# Side-chain changes in a minibinder against a GtrA-like protein

The target was a GtrA-like protein from Actinomycetes.

Target sequence: MDPWQRQVSLARATIAWSVVSTAVGAPLAARGDDFWRAFGRQQVGWAAVDVGVVVVAGALRKRRMRRSGNPYAPTVLQRERRVLRRVLLANAAADALYVAGGVWLWRAGRDRPARAGAGAGIVVQGAFLCVHDTVQALRG

Starting minibinder sequence: DEEKLILEIFEKLTEITIKKTKKILKEADEILEKAKETGEEDNEEVREEVYNKEDKVIFINIFYFQTAKFLLFLLI

Folding the sequences together gives this model.
Amino acid sequence: MDPWQRQVSLARATIAWSVVSTAVGAPLAARGDDFWRAFGRQQVGWAAVDVGVVVVAGALRKRRMRRSGNPYAPTVLQRERRVLRRVLLANAAADALYVAGGVWLWRAGRDRPARAGAGAGIVVQGAFLCVHDTVQALRG
Amino acid sequence: DEEKLILEIFEKLTEITIKKTKKILKEADEILEKAKETGEEDNEEVREEVYNKEDKVIFINIFYFQTAKFLLFLLI
């Protein structure tokens, strides 16, 4: 799979996760108690950010392809693979930090349900994206 | 109060990110257009400069979206 196709595949996976996150998170944010409402808000908020990432990354990808003389030249493909790996590892590192913050918030807020819910929500999103992006960076 | 301040920071960051993205991409386009006029499209230094500008845009936008996640953390 070439790096352009991999980027499209990753974008589709991210959108699928965002759809699931919204489908689960929106009802919880609307109808949940303090814990589940805060949890749901995190799912929806991260989904919104991830959709924004997909949209902007897609626009920038299309621009890079249009400006390449030959987008499938070996040097172009090698550069795209390197950039994709760096992006995935950078996002994975950031998400690992958010998992740590989420765990801290969850534990520090045990007698404050809204804080515990937010922490758990951050952990779910951060852990999934950290694992997904790390696995994809290592495959490529 | 604090929520309003966070939203104002986000709006300002969004403006800055869009302006920087447009500026850098315009600079990259100008380099390529000049190289096309002088027959230097295949010049390694021209290609590297354009790639570096595109990398900068990619990482500026990563910073923007990671900051958005941080701002969500603060709103809770």
């Amino acid at each position: 799979m070439d790096p352009w196709q991999r980027q499209v595949s990753l974008a589709r996976a991210t959108i699928a996760w965002s759809v699931v996150s919204t489908a689960v998170g929106a009802p919880l944010a609307a109808r949940g108690d303090d814990f589940w409402r805060a949890f749901g808000r995190q799912q929806v908020g991260w989904a919104a950010v991830d959709v924004g990432v997909v949209v902007v990354a897609g626009a920038l990808r299309k621009r890079r392809m249009r400006r390449s003389g030959n987008p499938y030249a070996p040097t172009v493909l090698q550069r795209e693979r390197r950039v994709l790996r760096r992006v995935l590892l950078a996002n994975a590192a950031a998400d690992a930090l958010y998992v740590a913050g989420g765990v801290w918030l969850w534990r520090a807020g045990r007698d404050r349900p809204a804080r515990a819910g937010a922490g758990a929500g951050i952990v779910v999103q951060g852990a999934f994206l950290c694992v997904h992006d790390t696995v994809q960076a290592l495959r490529g | 109060d604090e929520e309003k301040l966070i939203l104002e920071i986000f709006e300002k960051l969004t403006e800055i990110t869009i302006k920087k993205t447009k500026k850098i991409l315009k600079e990259a386009d100008e380099i390529l257009e000049k190289a096309k006029e002088t027959g230097e499209e295949d010049n390694e230094e021209v290609r590297e400069e354009v790639y570096n500008k595109e990398d900068k845009v990619i990482f500026i936008n990563i910073f923007y979206f990671q900051t958005a996640k941080f701002l969500l953390f603060l709103l809770i």

All structures and outcomes described here came from a structure prediction model, and no binding was measured.

## p.Tyr51Phe

The p.Tyr51Phe change was predicted to be strongly deleterious. In the starting design, which served as the first baseline, Tyr51 on the binder's second helix lay against target Arg79. Phenylalanine kept the ring and dropped only the hydroxyl, yet the model could no longer place the binder reliably. The original contact did not explain so large an effect.

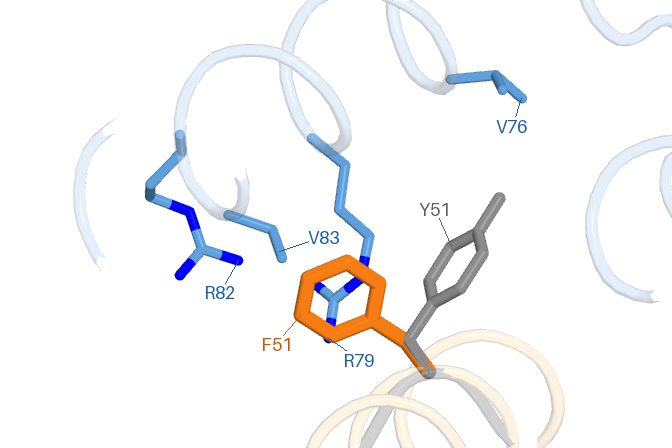
The p.Tyr51Phe variant laid onto the earlier design's pose near target Arg79, Arg82 and Val83, with the old side chain gray, the new one orange and target residues blue. Throughout, dashed lines are the polar contacts of just the one model drawn; the text counts only contacts that most of the models share.

## p.Phe70His

With p.Phe70His, the binder was far less likely to bind, by the model. Binder Phe70 had been hydrogen-bonded to target Tyr98 through the backbone, and the variant gave no dependable complex. Histidine could in principle make the same bond, so the cost may have come from putting a smaller, more polar ring beside the tyrosine.

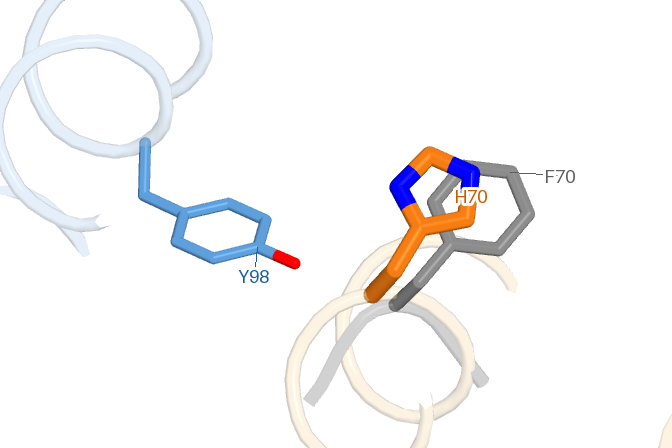
The p.Phe70His change beside target Tyr98.

## p.Gln66Tyr

The predicted effect of p.Gln66Tyr was negative. Binder Gln66 had hydrogen-bonded to target Asn91, rested against Ala94 and made a backbone hydrogen bond with Tyr98. Tyrosine instead met target Val49, with the binder in a different pose. The bulky ring probably could not fit where the slender amide had sat.

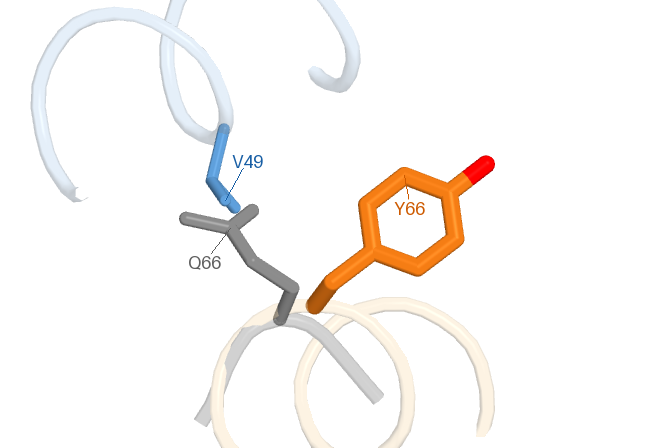
The p.Gln66Tyr change near target Val49, with the old binder laid onto the new pose.

## p.Tyr51Pro + p.Ile58Ala

Together, p.Tyr51Pro + p.Ile58Ala were predicted to be highly damaging. Binder Tyr51 had contacted target Arg79, while Ile58 had only grazed target Leu60, Arg64, Val83 and Val87. No trustworthy arrangement emerged for the variant. Proline lacks the backbone NH that a helix needs and may have distorted the second helix, but its effect could not be separated from the trimming of Ile58.

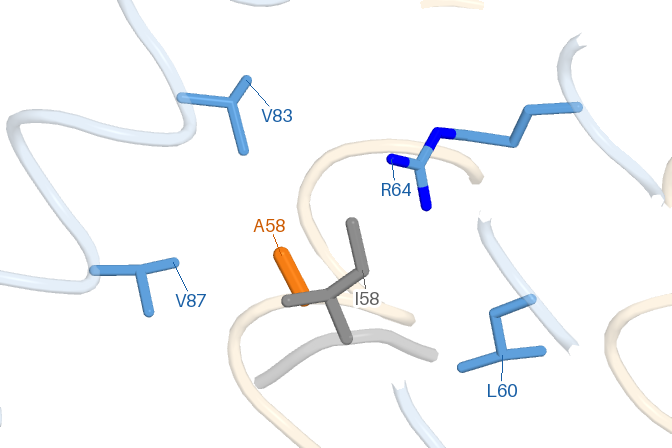
The p.Ile58Ala change among target Leu60, Arg64, Val83 and Val87.

## p.Lys69Gln

The p.Lys69Gln variant was predicted to bind much worse. Binder Lys69 had done two jobs, laying its aliphatic stem against target Trp46, Val49 and Tyr98 and forming a salt bridge with Asp95. With glutamine, the docking became uncertain. A shorter, uncharged side chain presumably could not replace that combination of reach and charge.

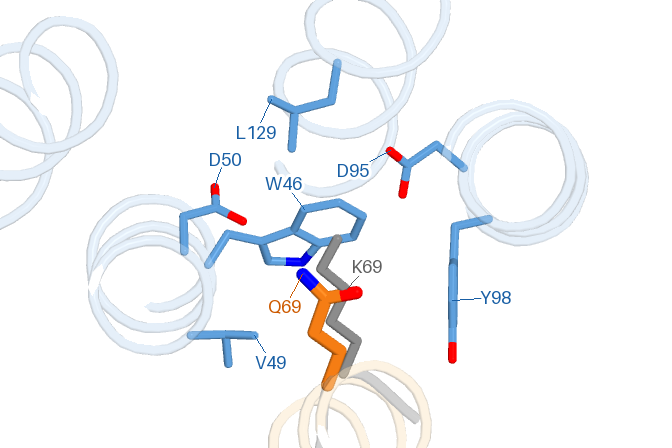
The p.Lys69Gln variant laid onto the earlier design's pose, near target Trp46, Val49, Asp95 and Tyr98.

## p.Tyr51Phe + p.Lys69Arg

The pair p.Tyr51Phe + p.Lys69Arg had a large negative predicted effect. The model found no convincing placement, leaving the former contacts of binder Tyr51 with target Arg79 and of binder Lys69 around target Asp95 unsupported. Arginine preserved the charge, though with a broader tip. Since p.Tyr51Phe had been very damaging alone, this variant said little about arginine at position 69.

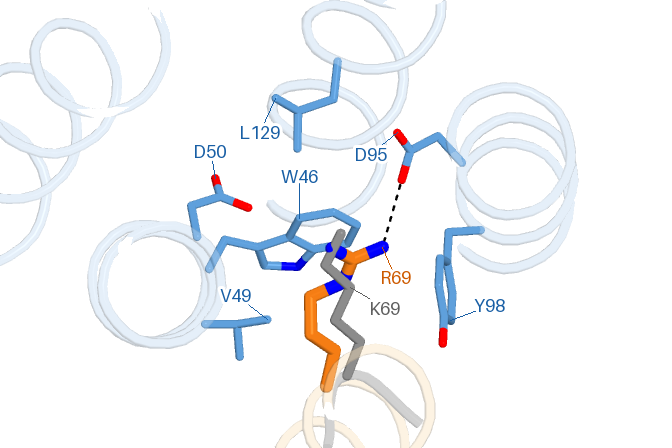
The p.Lys69Arg change near target Trp46, Val49, Asp95 and Tyr98.

## p.Phe65Thr

By the model, p.Phe65Thr made binding far less likely. The ring of binder Phe65 had covered target Val49, Gly52, Val53 and Val56, a nonpolar patch where the glycine left room for a large side chain. The threonine variant had no well-defined binding mode, probably because a small polar residue left that patch exposed.

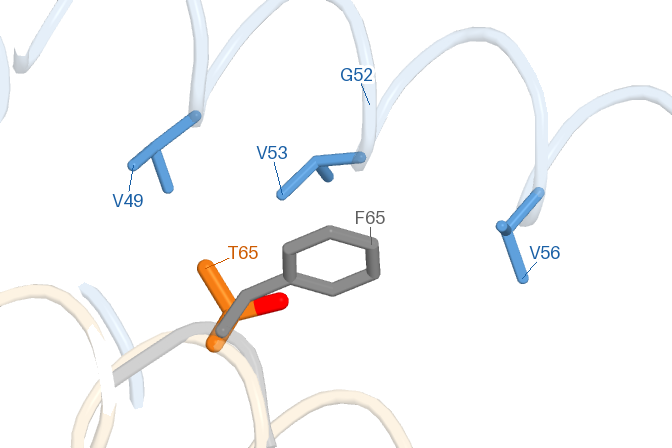
The p.Phe65Thr variant laid onto the earlier design's pose, facing target Val49, Gly52, Val53 and Val56.

## p.Ile62Val

The p.Ile62Val change was predicted to be beneficial. Binder residue 62, midway along the second helix, touched target Val87 both before and after. Valine kept the branched, hydrophobic character with one less methylene group, which may have eased the fit, although the contacts showed no clear cause. This variant became the baseline.

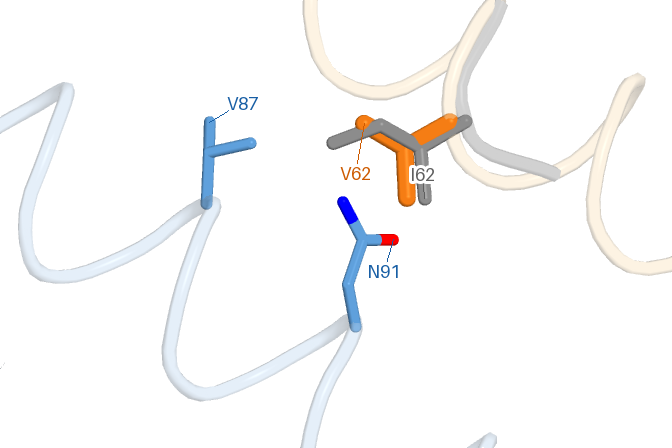
The p.Ile62Val change beside target Val87 and Asn91.

## p.Tyr51Trp

On the new baseline, p.Tyr51Trp was predicted to be severely damaging. Whereas binder Tyr51 had lain against target Arg79, tryptophan met target Arg37 and Arg41 in a shifted pose. The salt bridges from binder Glu48 to target Arg79 and from binder Glu54 to target Arg67 disappeared. The indole may have been too large for the original site.

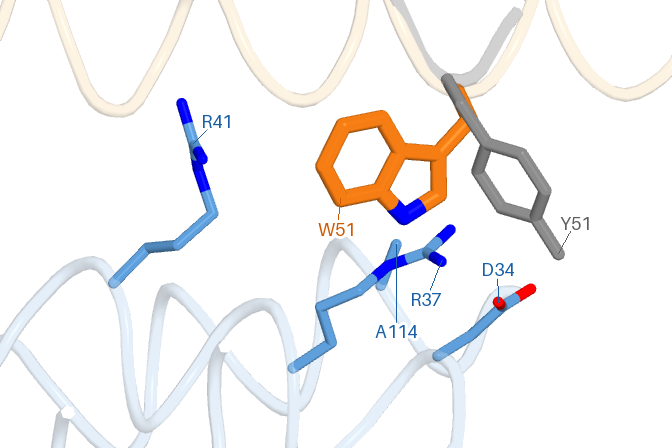
The p.Tyr51Trp change near target Arg37 and Arg41, with the old binder laid onto the new pose.

## p.Tyr51Ala + p.Phe59Met

The p.Tyr51Ala + p.Phe59Met variant was predicted to bind better. Binder Ala51 still reached target Arg79. Binder Phe59 had leaned on target Arg86 and Val87, whereas methionine only brushed Val87, and the salt bridge between binder Glu54 and target Arg67 was lost.

Less bulk may have let the helix settle more comfortably, but neither change could be credited alone. Evidently position 51 needed neither ring nor hydroxyl in this context, which left the phenylalanine result unexplained. Both changes joined p.Ile62Val in the baseline.

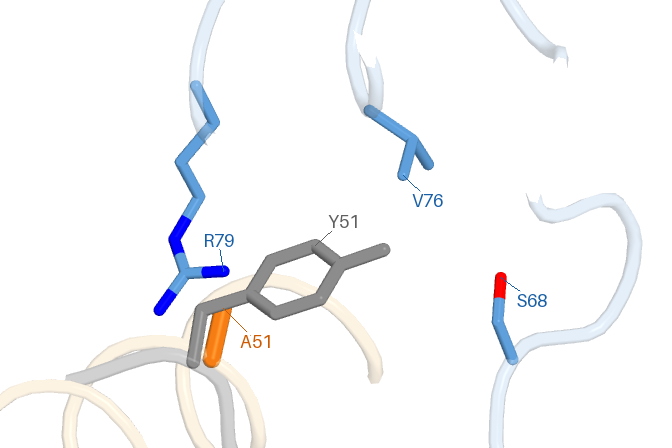
The p.Tyr51Ala change near target Ser68, Val76 and Arg79.

## p.Phe65Tyr + p.Leu72His

Combining p.Phe65Tyr + p.Leu72His was predicted to be strongly deleterious. Binder Tyr65 covered the same patch as phenylalanine and added a hydrogen bond to the backbone of target Gly52. Binder residue 72 traded leucine's contact with target Gly45 for a histidine hydrogen bond to Gln42. Burying polar groups costs them their bonds to water, and the new bonds may not have repaid that cost. Either change, or both, could have been responsible.

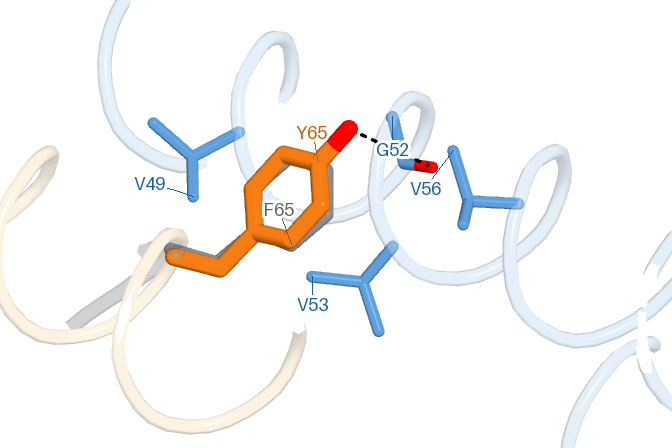
The p.Phe65Tyr change against target Val49, Gly52, Val53 and Val56.

## p.Val57Ala + p.Leu72Val

The changes p.Val57Ala + p.Leu72Val were predicted to be advantageous. Both loosened local contacts: binder Ala57 only skimmed target Leu60, which valine had pressed against, and binder Val72 sat lightly by target Gly45 and Val49, where leucine had rested on Gly45.

Elsewhere, binder Asp29 came up against target Arg67 and binder Phe73 against target Leu105, while the terminal Ile76 moved from target Leu105 and Ala118 to Arg41. The smaller side chains may have permitted this resettling, though their separate contributions were unknown. Both were carried into the baseline.

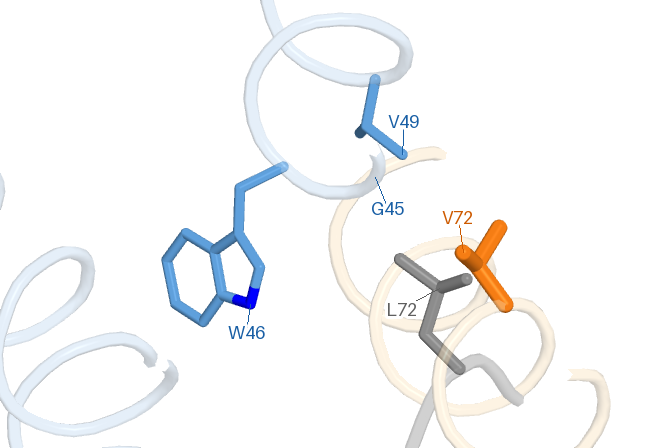
The p.Leu72Val change near target Gly45, Trp46 and Val49.

## p.Gln66Lys + p.Lys69His

The predicted effect of p.Gln66Lys + p.Lys69His was strongly negative. These binder residues, a helical turn apart, had supplied the hydrogen bond to target Asn91 and the salt bridge to Asp95, and without them the model could not settle on a complex. Histidine is shorter than lysine and mostly uncharged at neutral pH, and moving the lysine to position 66 evidently did not make the pair workable.

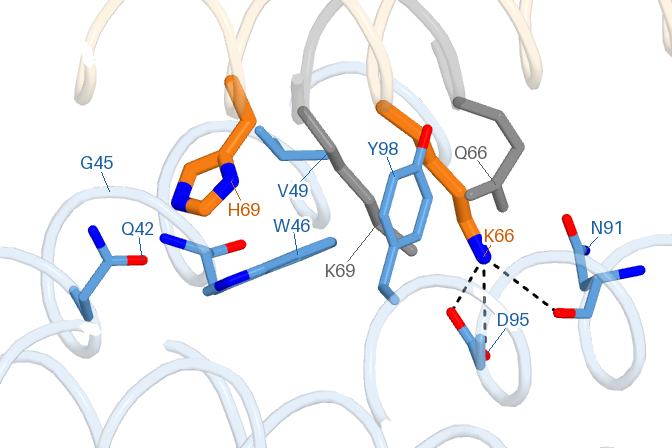
The p.Lys69His and p.Gln66Lys changes near target Trp46, Val49, Asn91, Asp95 and Tyr98.

## p.Ile76Met

The p.Ile76Met change was predicted to be neutral. In the binder's terminal loop, Ile76 had touched target Arg41 and Gln42, and methionine retained only Arg41. Binder Ile58 also lost contact with target Val83. A chain end can probably adjust to either hydrophobic side chain. The baseline kept isoleucine.

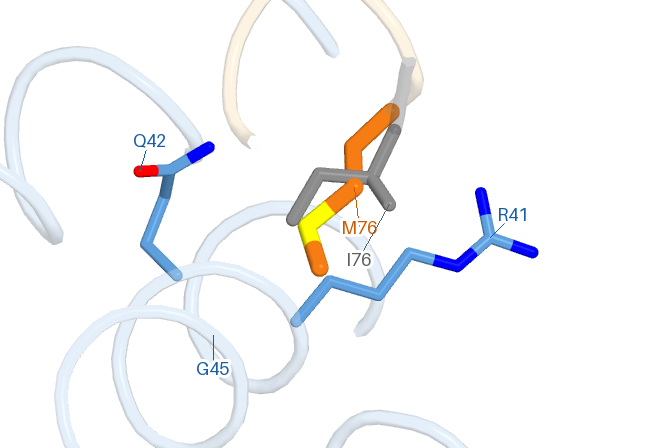
The p.Ile76Met change beside target Arg41, Gln42 and Gly45.

## p.Leu32Gln + p.Glu54Gln

The pair p.Leu32Gln + p.Glu54Gln was predicted to be tolerated, with no clear gain. On the binder's first helix, Leu32 had scarcely reached target Arg67, whereas glutamine lay against it and hydrogen-bonded to its side chain and backbone. Binder residue 54 stayed against target Arg64 despite losing its charge.

Binder Glu33 gained a salt bridge to target Arg67, but hydrogen bonds from binder Leu25 to target Arg63 and from binder Arg47 to the target Arg67 backbone were lost. The exchanges seemed to cancel, and the baseline was unchanged.

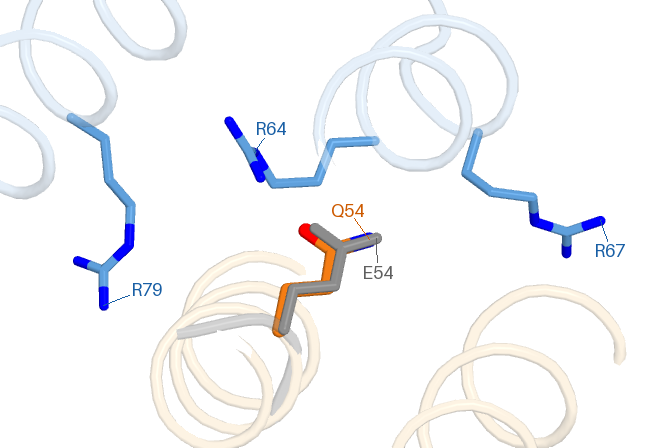
The p.Glu54Gln change near target Arg64, Arg67 and Arg79.

## p.Gln66Lys

On its own, p.Gln66Lys left the binder far less likely to bind, by the model. Lysine kept the contacts with target Ala94 and Tyr98, but touched Asn91 without glutamine's hydrogen bond. It also took over the salt bridge to target Asp95, while binder Lys69 switched to target Asp50.

Farther away, binder Glu48 gained a salt bridge to target Arg79, and binder Asp29 and Ile58 lost packing against target Arg67 and Val83, respectively. The extra salt bridges apparently could not make up for disrupting the original arrangement of Gln66 and Lys69.

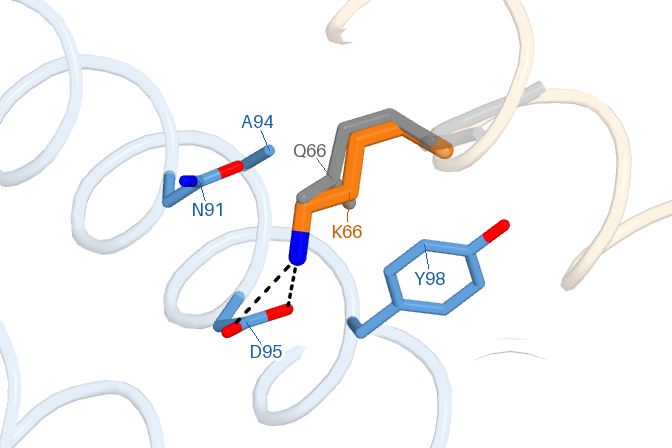
The p.Gln66Lys change among target Asn91, Ala94, Asp95 and Tyr98.

## p.Arg47Glu + p.Lys69His

The p.Arg47Glu + p.Lys69His variant was predicted to bind far worse. Binder Arg47 had hydrogen-bonded to the backbone of target Arg67 and touched Ser68, while binder Lys69 had paired with target Asp95. No reliable complex remained. Glutamate cannot donate arginine's hydrogen bond, and histidine lacks lysine's reach. The result agreed with earlier replacements of Lys69 but did not isolate either change.

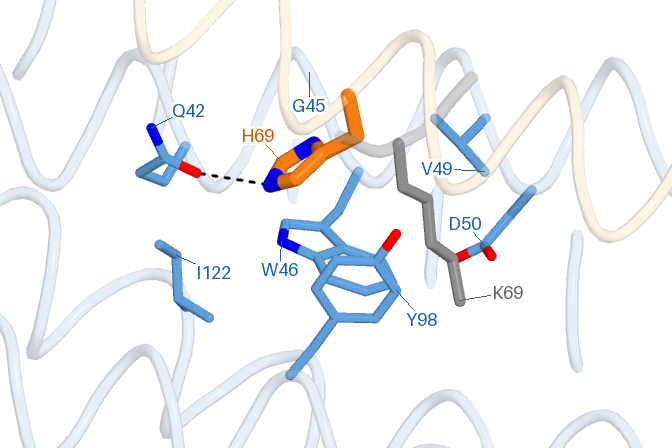
The p.Lys69His change near target Trp46, Val49, Asp50 and Tyr98.

## p.Arg47Glu + p.Phe65Ala

Making p.Arg47Glu + p.Phe65Ala together was predicted to be highly deleterious. The changes removed the binder arginine that had met target Arg67 and Ser68 and the ring that had spanned the patch from Val49 to Val56, and the binder's position became uncertain. Given the threonine result, losing the ring could plausibly have sufficed, so the effect of Glu47 remained unresolved.

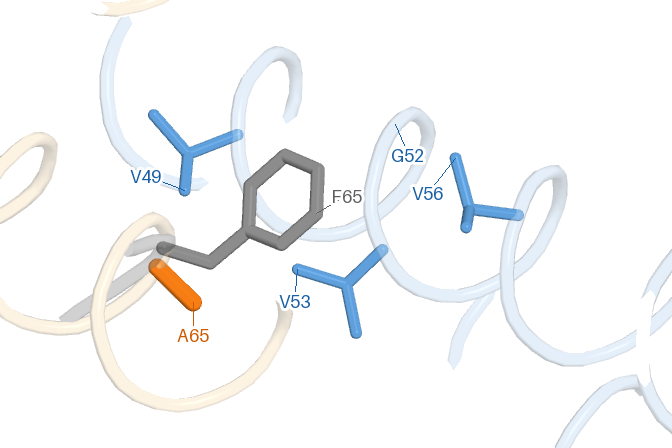
The p.Phe65Ala change opposite target Val49, Gly52, Val53 and Val56.

## The resulting design and the target's preferences

The best design carried p.Tyr51Ala + p.Val57Ala + p.Phe59Met + p.Ile62Val + p.Leu72Val. It was predicted to bind far better than the starting design, and its interface was modelled with confidence.

Final minibinder sequence: DEEKLILEIFEKLTEITIKKTKKILKEADEILEKAKETGEEDNEEVREEVANKEDKAIMINVFYFQTAKFLVFLLI

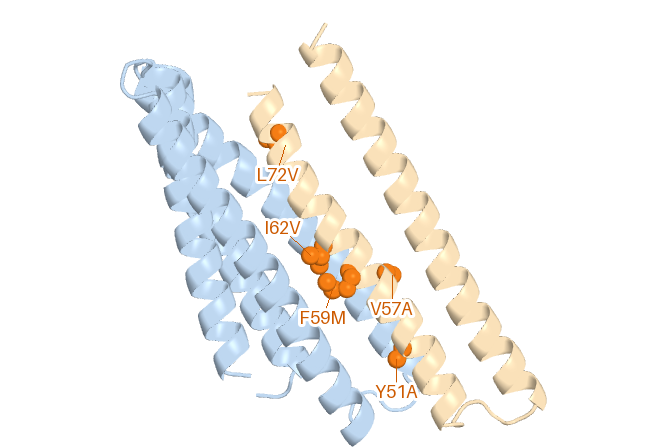
The whole final complex, with the target pale blue, the binder pale orange and the side chains that differ from the start shown as orange spheres.

The predictions favored keeping a core on the binder's second helix. Position 65 suited a large nonpolar ring over target Val49, Gly52, Val53 and Val56. Position 66 suited a neutral amide bonded to target Asn91, and position 69 a long, positively charged side chain running past target Trp46 and Tyr98 to Asp95. Phenylalanine was preferred over histidine at position 70, beside target Tyr98.

Around that core, the model favored smaller nonpolar residues: valine at 62 and, tested only in pairs, alanine at 51 with methionine at 59, and alanine at 57 with valine at 72. Binder Asp29 and Asp55 complemented target Arg63, Arg67 and Arg79, although neither was varied. Positions 32, 54 and 76 accepted the alternatives tried.

The predictions argued against small or polar replacements for Phe65, loss of Lys69, tyrosine or lysine at 66, and phenylalanine or tryptophan at 51. Additional hydrogen bonds and salt bridges brought no predicted advantage in the variants that altered the core.